Student: A leucine on one of the target's loops has several binder side chains gathered around it. The target is an Activator of Hsp90 ATPase homologue 1/2-like C-terminal domain-containing protein from Leptospiraceae: METRSIVKEFQFDYPLMRVWNAVTVNEELIHWLADKVTGRPKEGANFAWTWRLGMEGDLTTNGIYKKIIPFKELILLWQDHPAGEIELKLEFHSLGEDSSKLVVTNSGYPVGDKYDVWIEAASEGWEEEGKHLREYLKKS

The starting design is a 67-residue minibinder: MSAGGHSMQRRRTLLTVVVEENKELSEKELAELARYYSKKLDEAVEAGWTDEEVAELFDELLREIRS

Modelled complex:
């Protein structure tokens, strides 16, 4: 089956280690990514991210930390994505003592009109999450 | 108040429910309907609604889709 990917790049005026911690430490993740986070990053470990979206409903997304290369790479595999086997790869690059880049690759979206709405939503969503991460880093 | 980016998750949830509740529609019609509902949330955020007001709108939209 042929699949598509979204690639987003975010540059930050912060050291790589600051960005790595913001993405891998659950106590940090709850300030910018999700309302509740369980499962600490370890290859093969499960994670669950929960958002309180309405007055009555929560969304919980479940997955596995598929690959972890400290300070360089995370690969997450979603186990409950409606569009299928959806993967998220995060690549971390130092651009200097106080500068870094995060490359987000969100992949596995099948080719076809049926899946256009999913990949479009994901593209807009990751753009927004990059802004939230930037805001979090600025405050912390 | 909890931190977090709710817009992506709200849009994804609306899309999921639209697809589940309207299986007889074509793929193009489903995309248009999902975008219609997502736009209502986006407009509320741009109009400066609080997260609580957006959450209430989200619940209302889900009820509308499921009715």
């Amino acid at each position: 089956m042929e699949t598509r990917s979204i690639v987003k790049e975010f540059q930050f005026d912060y050291p790589l280690m600051r960005v790595w911690n913001a993405v891998t430490v659950n106590e940090e993740l709850i300030h910018w990514l999700a309302d509740k986070v369980t499962g600490r990053p370890k290859e093969g470990a499960n994670f669950a991210w929960t958002w309180r979206l309405g007055m009555e409903g929560d969304l919980t997304t479940n997955g596995i930390y598929k690959k972890i290369i400290p300070f360089k790479e995370l690969i997450l595999l979603w186990q409950d994505h409606p569009a299928g086997e959806i993967e998220l790869k995060l690549e971390f690059h130092s651009l200097g003592e106080d500068s870094s880049k995060l490359v987000v690759t969100n992949s596995g979206y099948p080719v076809g009109d049926k899946y256009d709405v999913w990949i479009e939503a994901a593209s807009e969503g990751w753009e927004e999450e990059g802004k939230h991460l930037r805001e979090y880093l600025k405050k912390s | 108040m909890s931190a977090g980016g709710h817009s992506m998750q709200r849009r994804r949830t609306l899309l999921t429910v639209v697809v589940e509740e309207n299986k007889e529609l074509s793929e193009k019609e489903l995309a248009e309907l999902a975008r219609y509902y997502s736009k209502k949330l986006d407009e509320a955020v741009e109009a400066g609604w609080t997260d609580e007001e957006v959450a209430e709108l989200f619940d209302e939209l889900l009820r509308e889709i499921r009715s």

Tutor: That is target Leu53. Nearby lies Trp51, and the site extends to a helical surface bearing Val117, Trp118 and several glutamates. Every structure and outcome here is computed, with nothing measured in a lab.

Student: Does p.Ser7Leu make the design a weaker predicted binder?

Tutor: No, predicted binding is about unchanged. Binder position 7, in helix 1, only grazes target Glu128 with either side chain. The starting design remains the baseline.

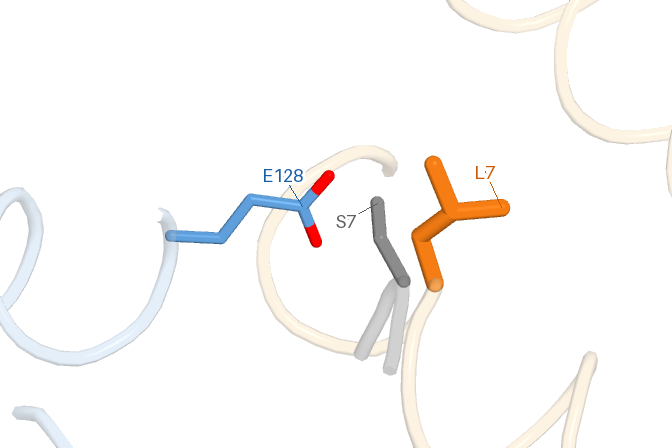
Replacement p.Ser7Leu beside target Glu128, with the old side chain gray, the new one orange and the target blue. Here and below, any dashes link polar atoms that lie close in one sampled model; the text goes by what most predictions agree on, which may be fewer bonds.

Student: Does the mutant with p.Arg12Tyr and p.Leu15Ile gain or lose affinity?

Tutor: It gains predicted affinity and becomes the baseline. In helix 1, binder Tyr12 gives up arginine's hydrogen bond to target Thr61 but stays against Trp118. Binder Ile15, like leucine, rests on target Val117 and Trp118. An aromatic ring and a branched hydrocarbon plausibly suit this nonpolar patch, though neither can be credited alone.

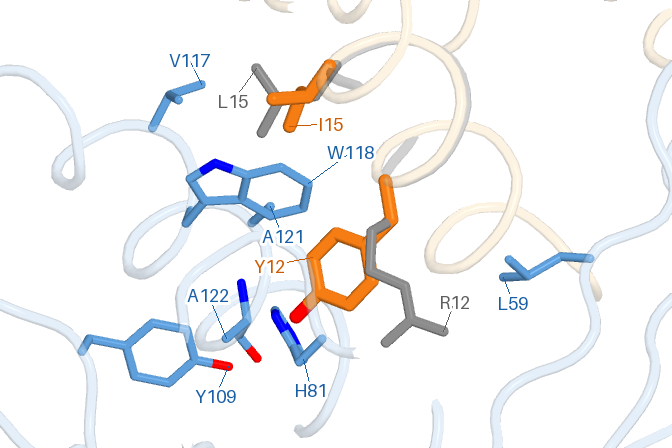
Replacements p.Arg12Tyr and p.Leu15Ile among target residues including Leu59, His81, Val117 and Trp118.

Student: And p.Ser7Leu on this baseline: keep or toss?

Tutor: Keep; modelled binding improves. Binder Leu7 still only brushes target Glu128, so the contacts don't explain the gain. A replacement's effect can evidently depend on the surrounding sequence.

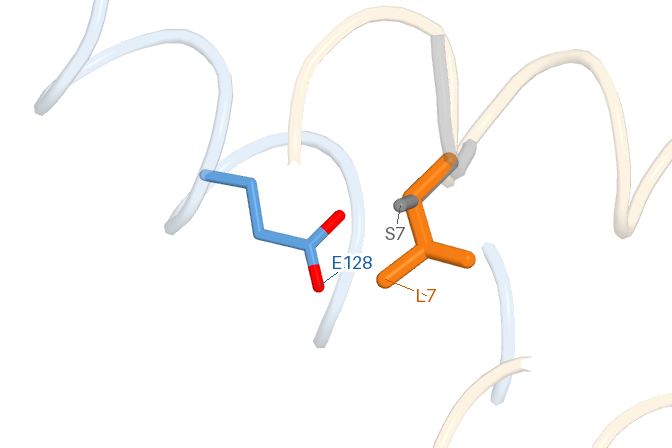
Replacement p.Ser7Leu near target Glu128.

Student: Is the p.Arg10Tyr mutant better, worse or the same?

Tutor: About the same in the prediction, so Arg10 stays in helix 1. Tyrosine loses the hydrogen bond to target Leu53's backbone but still leans on that residue, while binder Arg35 gains contact with target Val117. That hydrogen bond appears dispensable here.

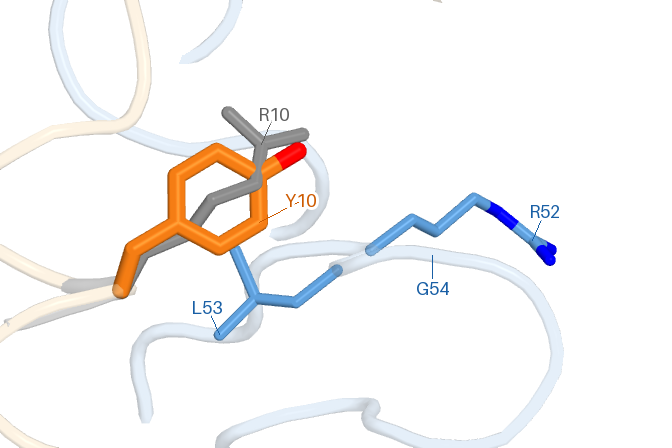
Replacement p.Arg10Tyr with target Arg52, Leu53 and Gly54.

Student: Does p.Glu27Asp weaken or strengthen binding?

Tutor: It strengthens predicted binding and joins the baseline. In helix 2, binder Glu27 lies against target Lys114, whereas Asp27 touches Asp113 as well. The shorter side chain may fit better while keeping a negative charge near the lysine.

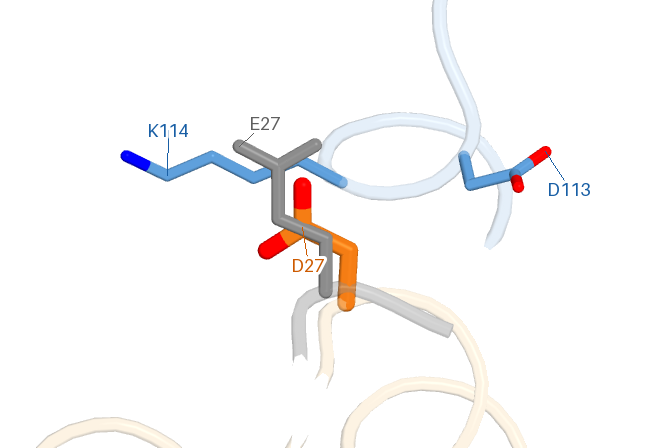
Replacement p.Glu27Asp with target Asp113 and Lys114.

Student: With p.Phe58Val, would the complex be more or less stable?

Tutor: Less stable, as modelled. Valine in helix 3 still meets target Leu53, but binder His6 and Gln9 lose that leucine, and binder Arg11 loses its salt bridge to target Glu128. Other contacts form, including binder Thr13 with target Leu53, without compensating. The large ring may help organize its neighbours.

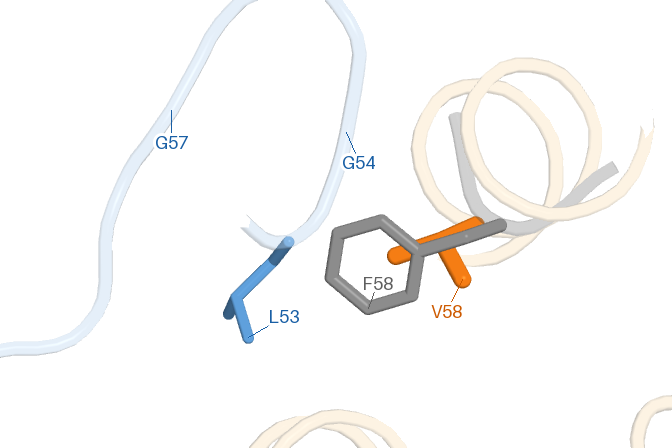
Replacement p.Phe58Val with target Leu53, Gly54 and Gly57.

Student: Does p.Met1Ser make it a weaker binder?

Tutor: No, computed binding holds, and the baseline stands. Binder Met1, in the terminal loop, hardly reaches target Glu135, and serine has no lasting contact. Binder Asp27 also loses target Asp113, suggesting that this contact is not essential.

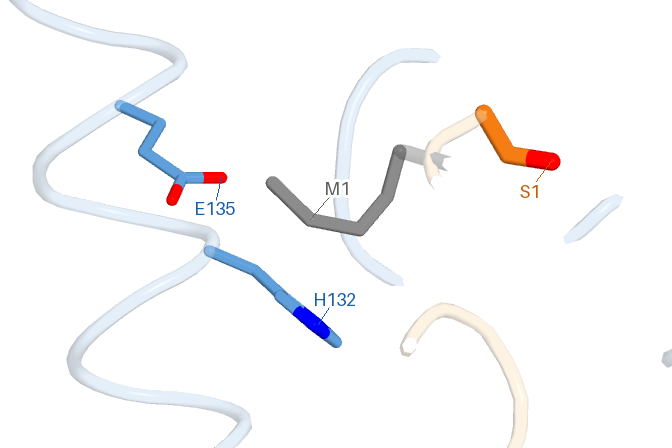
Replacement p.Met1Ser with target His132 and Glu135.

Student: Do p.Met1Ile and p.Arg35Pro together raise or lower affinity?

Tutor: Neither, by prediction, so they are not carried forward. Binder Ile1 just skims target Asp35. In helix 2, binder Pro35 trades arginine's salt bridge with target Glu120 for contact with Val117. Proline usually strains a helix, so opposing effects may be cancelling.

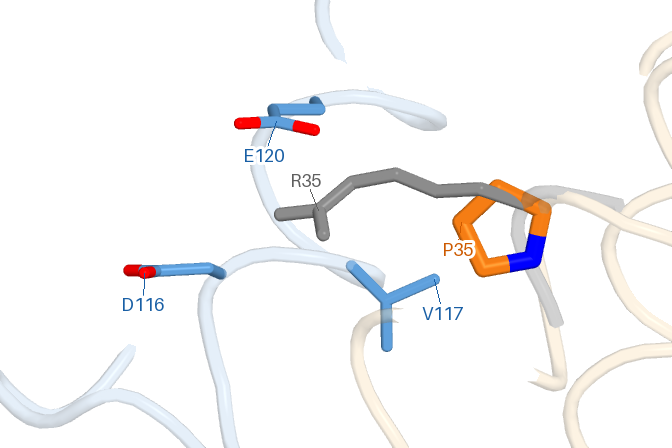
Replacement p.Arg35Pro with target Asp116, Val117 and Glu120.

Student: Keep or toss p.Gln9Glu?

Tutor: Toss; predicted binding worsens. Binder Gln9, in helix 1, nestles against target Trp51, Leu53 and Leu59 and hydrogen-bonds to Glu129. Glutamate keeps the packing and forms a hydrogen bond to Trp51, but puts a negative charge beside Glu129. Repulsion is the likely cost.

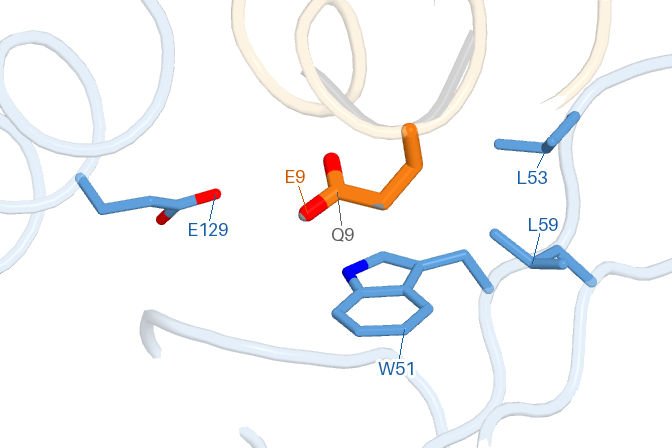
Replacement p.Gln9Glu with target Trp51, Leu53, Leu59 and Glu129.

Student: Is the mutant with p.His6Met and p.Ile15Arg better, worse or the same?

Tutor: Far worse in the prediction. In the binder's loop, Met6 touches target Trp51, Arg52 and Leu53 but lacks histidine's hydrogen bond to Asp35. Binder Arg15 leaves target Val117 and Trp118 for Ala121 and a salt bridge with Glu124. The loop gains backbone hydrogen bonds, while binder Gln9 and Asp59 lose contacts. Either replacement, or both, could be responsible.

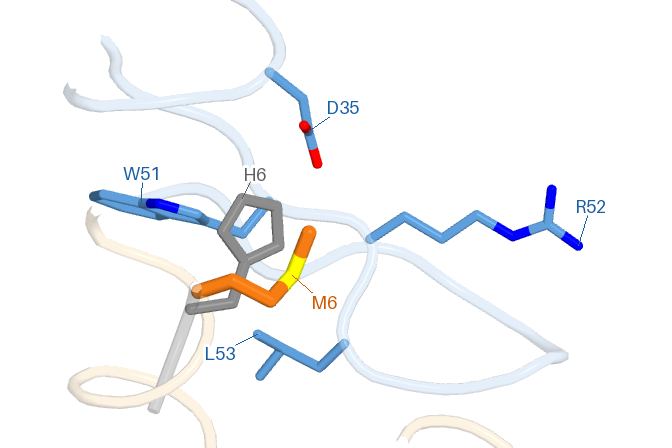
Replacement p.His6Met with target Asp35, Trp51, Arg52 and Leu53.

Student: Does p.Phe58Ile weaken or strengthen binding?

Tutor: It weakens modelled binding. Isoleucine scarcely reaches target Leu53 and Gly54, and binder His6 and Gln9 again lose Leu53. As with valine, a smaller branched side chain seems unable to fill the ring's place.

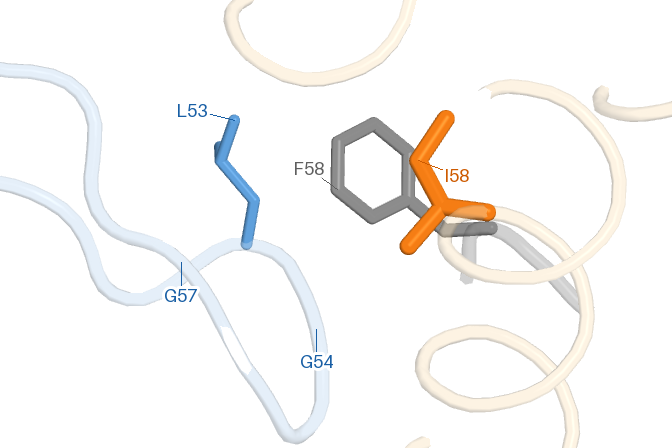
Replacement p.Phe58Ile with target Leu53, Gly54 and Gly57.

Student: Would p.Arg10Ile leave the complex more or less stable?

Tutor: Less stable, by prediction. Isoleucine stays against target Leu53 without the backbone hydrogen bond. Tyrosine loses that bond harmlessly, so the cause may instead be isoleucine's branching near the backbone, which suits helices less well.

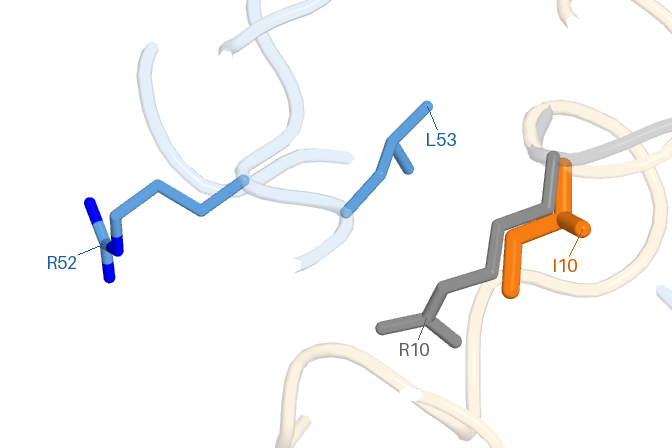
Replacement p.Arg10Ile with target Arg52 and Leu53.

Student: Do p.Arg10Met and p.Leu62Phe together make a weaker binder?

Tutor: No, expected binding is about level, and the baseline stays. Binder Met10 loses the hydrogen bond and most of its contact with target Leu53, while binder Phe62, in helix 3, meets target Glu56 more fully than leucine does. One might offset the other.

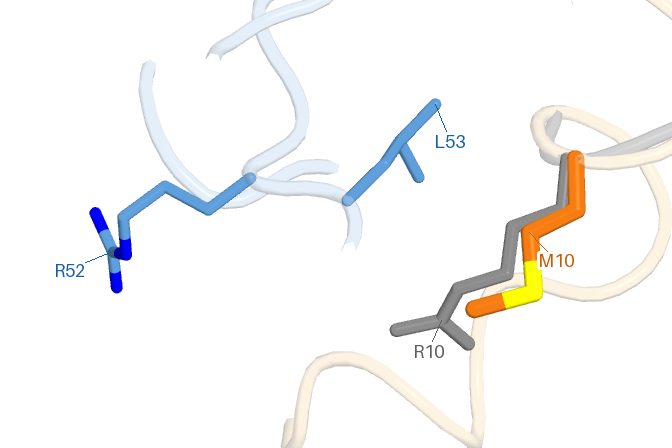
Replacement p.Arg10Met with target Arg52 and Leu53.

Student: Does the p.Leu7Tyr mutant gain or lose affinity?

Tutor: It loses predicted affinity. Tyrosine only grazes target Glu124 and Glu128, and binder Arg11 loses its salt bridge to the latter. The bulkier ring may disturb that pairing while adding little itself.

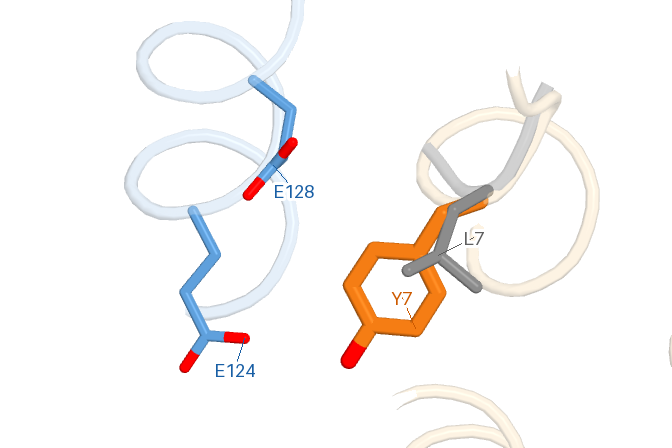
Replacement p.Leu7Tyr with target Glu124 and Glu128.

Student: What about p.Ile15His: keep or toss?

Tutor: Toss; computed binding worsens. Histidine retains contact with target Val117 but loses Trp118. A polar ring probably matches this hydrophobic surface less well than isoleucine.

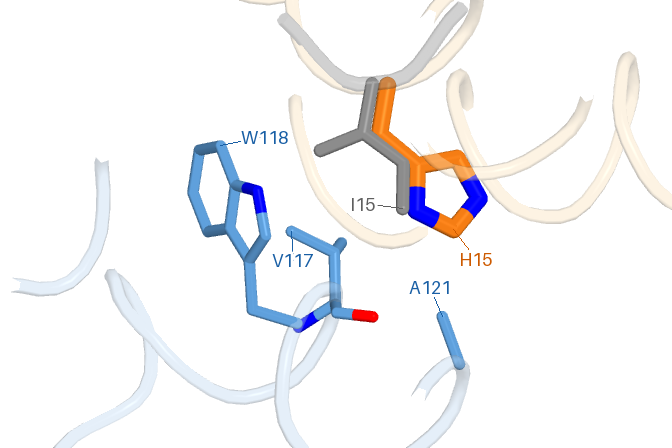
Replacement p.Ile15His with target Val117, Trp118 and Ala121.

Student: Is p.Ser38Ile better than the baseline, worse or the same?

Tutor: Better, as predicted, so it is kept. Binder Ser38, in helix 2, has no consistent target contact, whereas isoleucine lightly touches target Val117. Binder Arg11 also gains contact with target Ala121. Extra nonpolar cover may help, although the direct contact is slight.

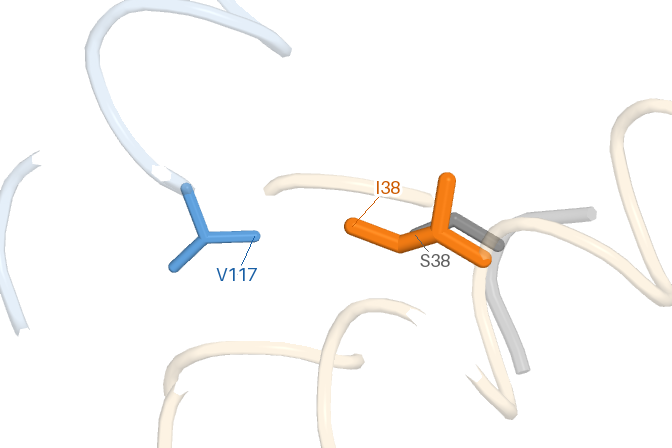
Replacement p.Ser38Ile with target Val117.

Student: Which design is best overall?

Tutor: The one carrying p.Ser7Leu, p.Arg12Tyr, p.Leu15Ile, p.Glu27Asp and p.Ser38Ile. It is predicted to bind far better than the start, with a confidently modelled interface: MSAGGHLMQRRYTLITVVVEENKELSDKELAELARYYIKKLDEAVEAGWTDEEVAELFDELLREIRS

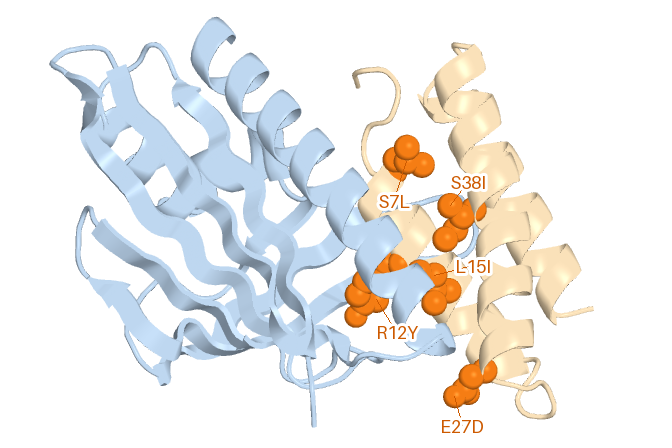
The whole final complex, with the target pale blue, the binder pale orange and side chains that differ from the start as orange spheres.

Student: So what does this target want from a binder?

Tutor: The predictions favor enclosing target Leu53 with binder His6, Gln9, Arg10 and a large aromatic residue, Phe58. Binder position 9 does better as a neutral amide that can hydrogen-bond to target Glu129, while position 10 tolerates tyrosine.

Around target Val117 and Trp118, they favor binder Tyr12 and Ile15, assessed as a pair, with nonpolar Ile38 at the edge. Binder Leu7 and the short acidic Asp27, beside target Lys114, are also preferred. The final model keeps polar links from binder His6 to target Asp35, binder Arg11 to target Glu128 and binder Asp59 to target Met55's backbone, though none is tested in isolation.

In the binder, the predictions argue against a negative charge at 9, smaller branched residues at 58, isoleucine at 10, tyrosine at 7, and histidine or probably arginine at 15.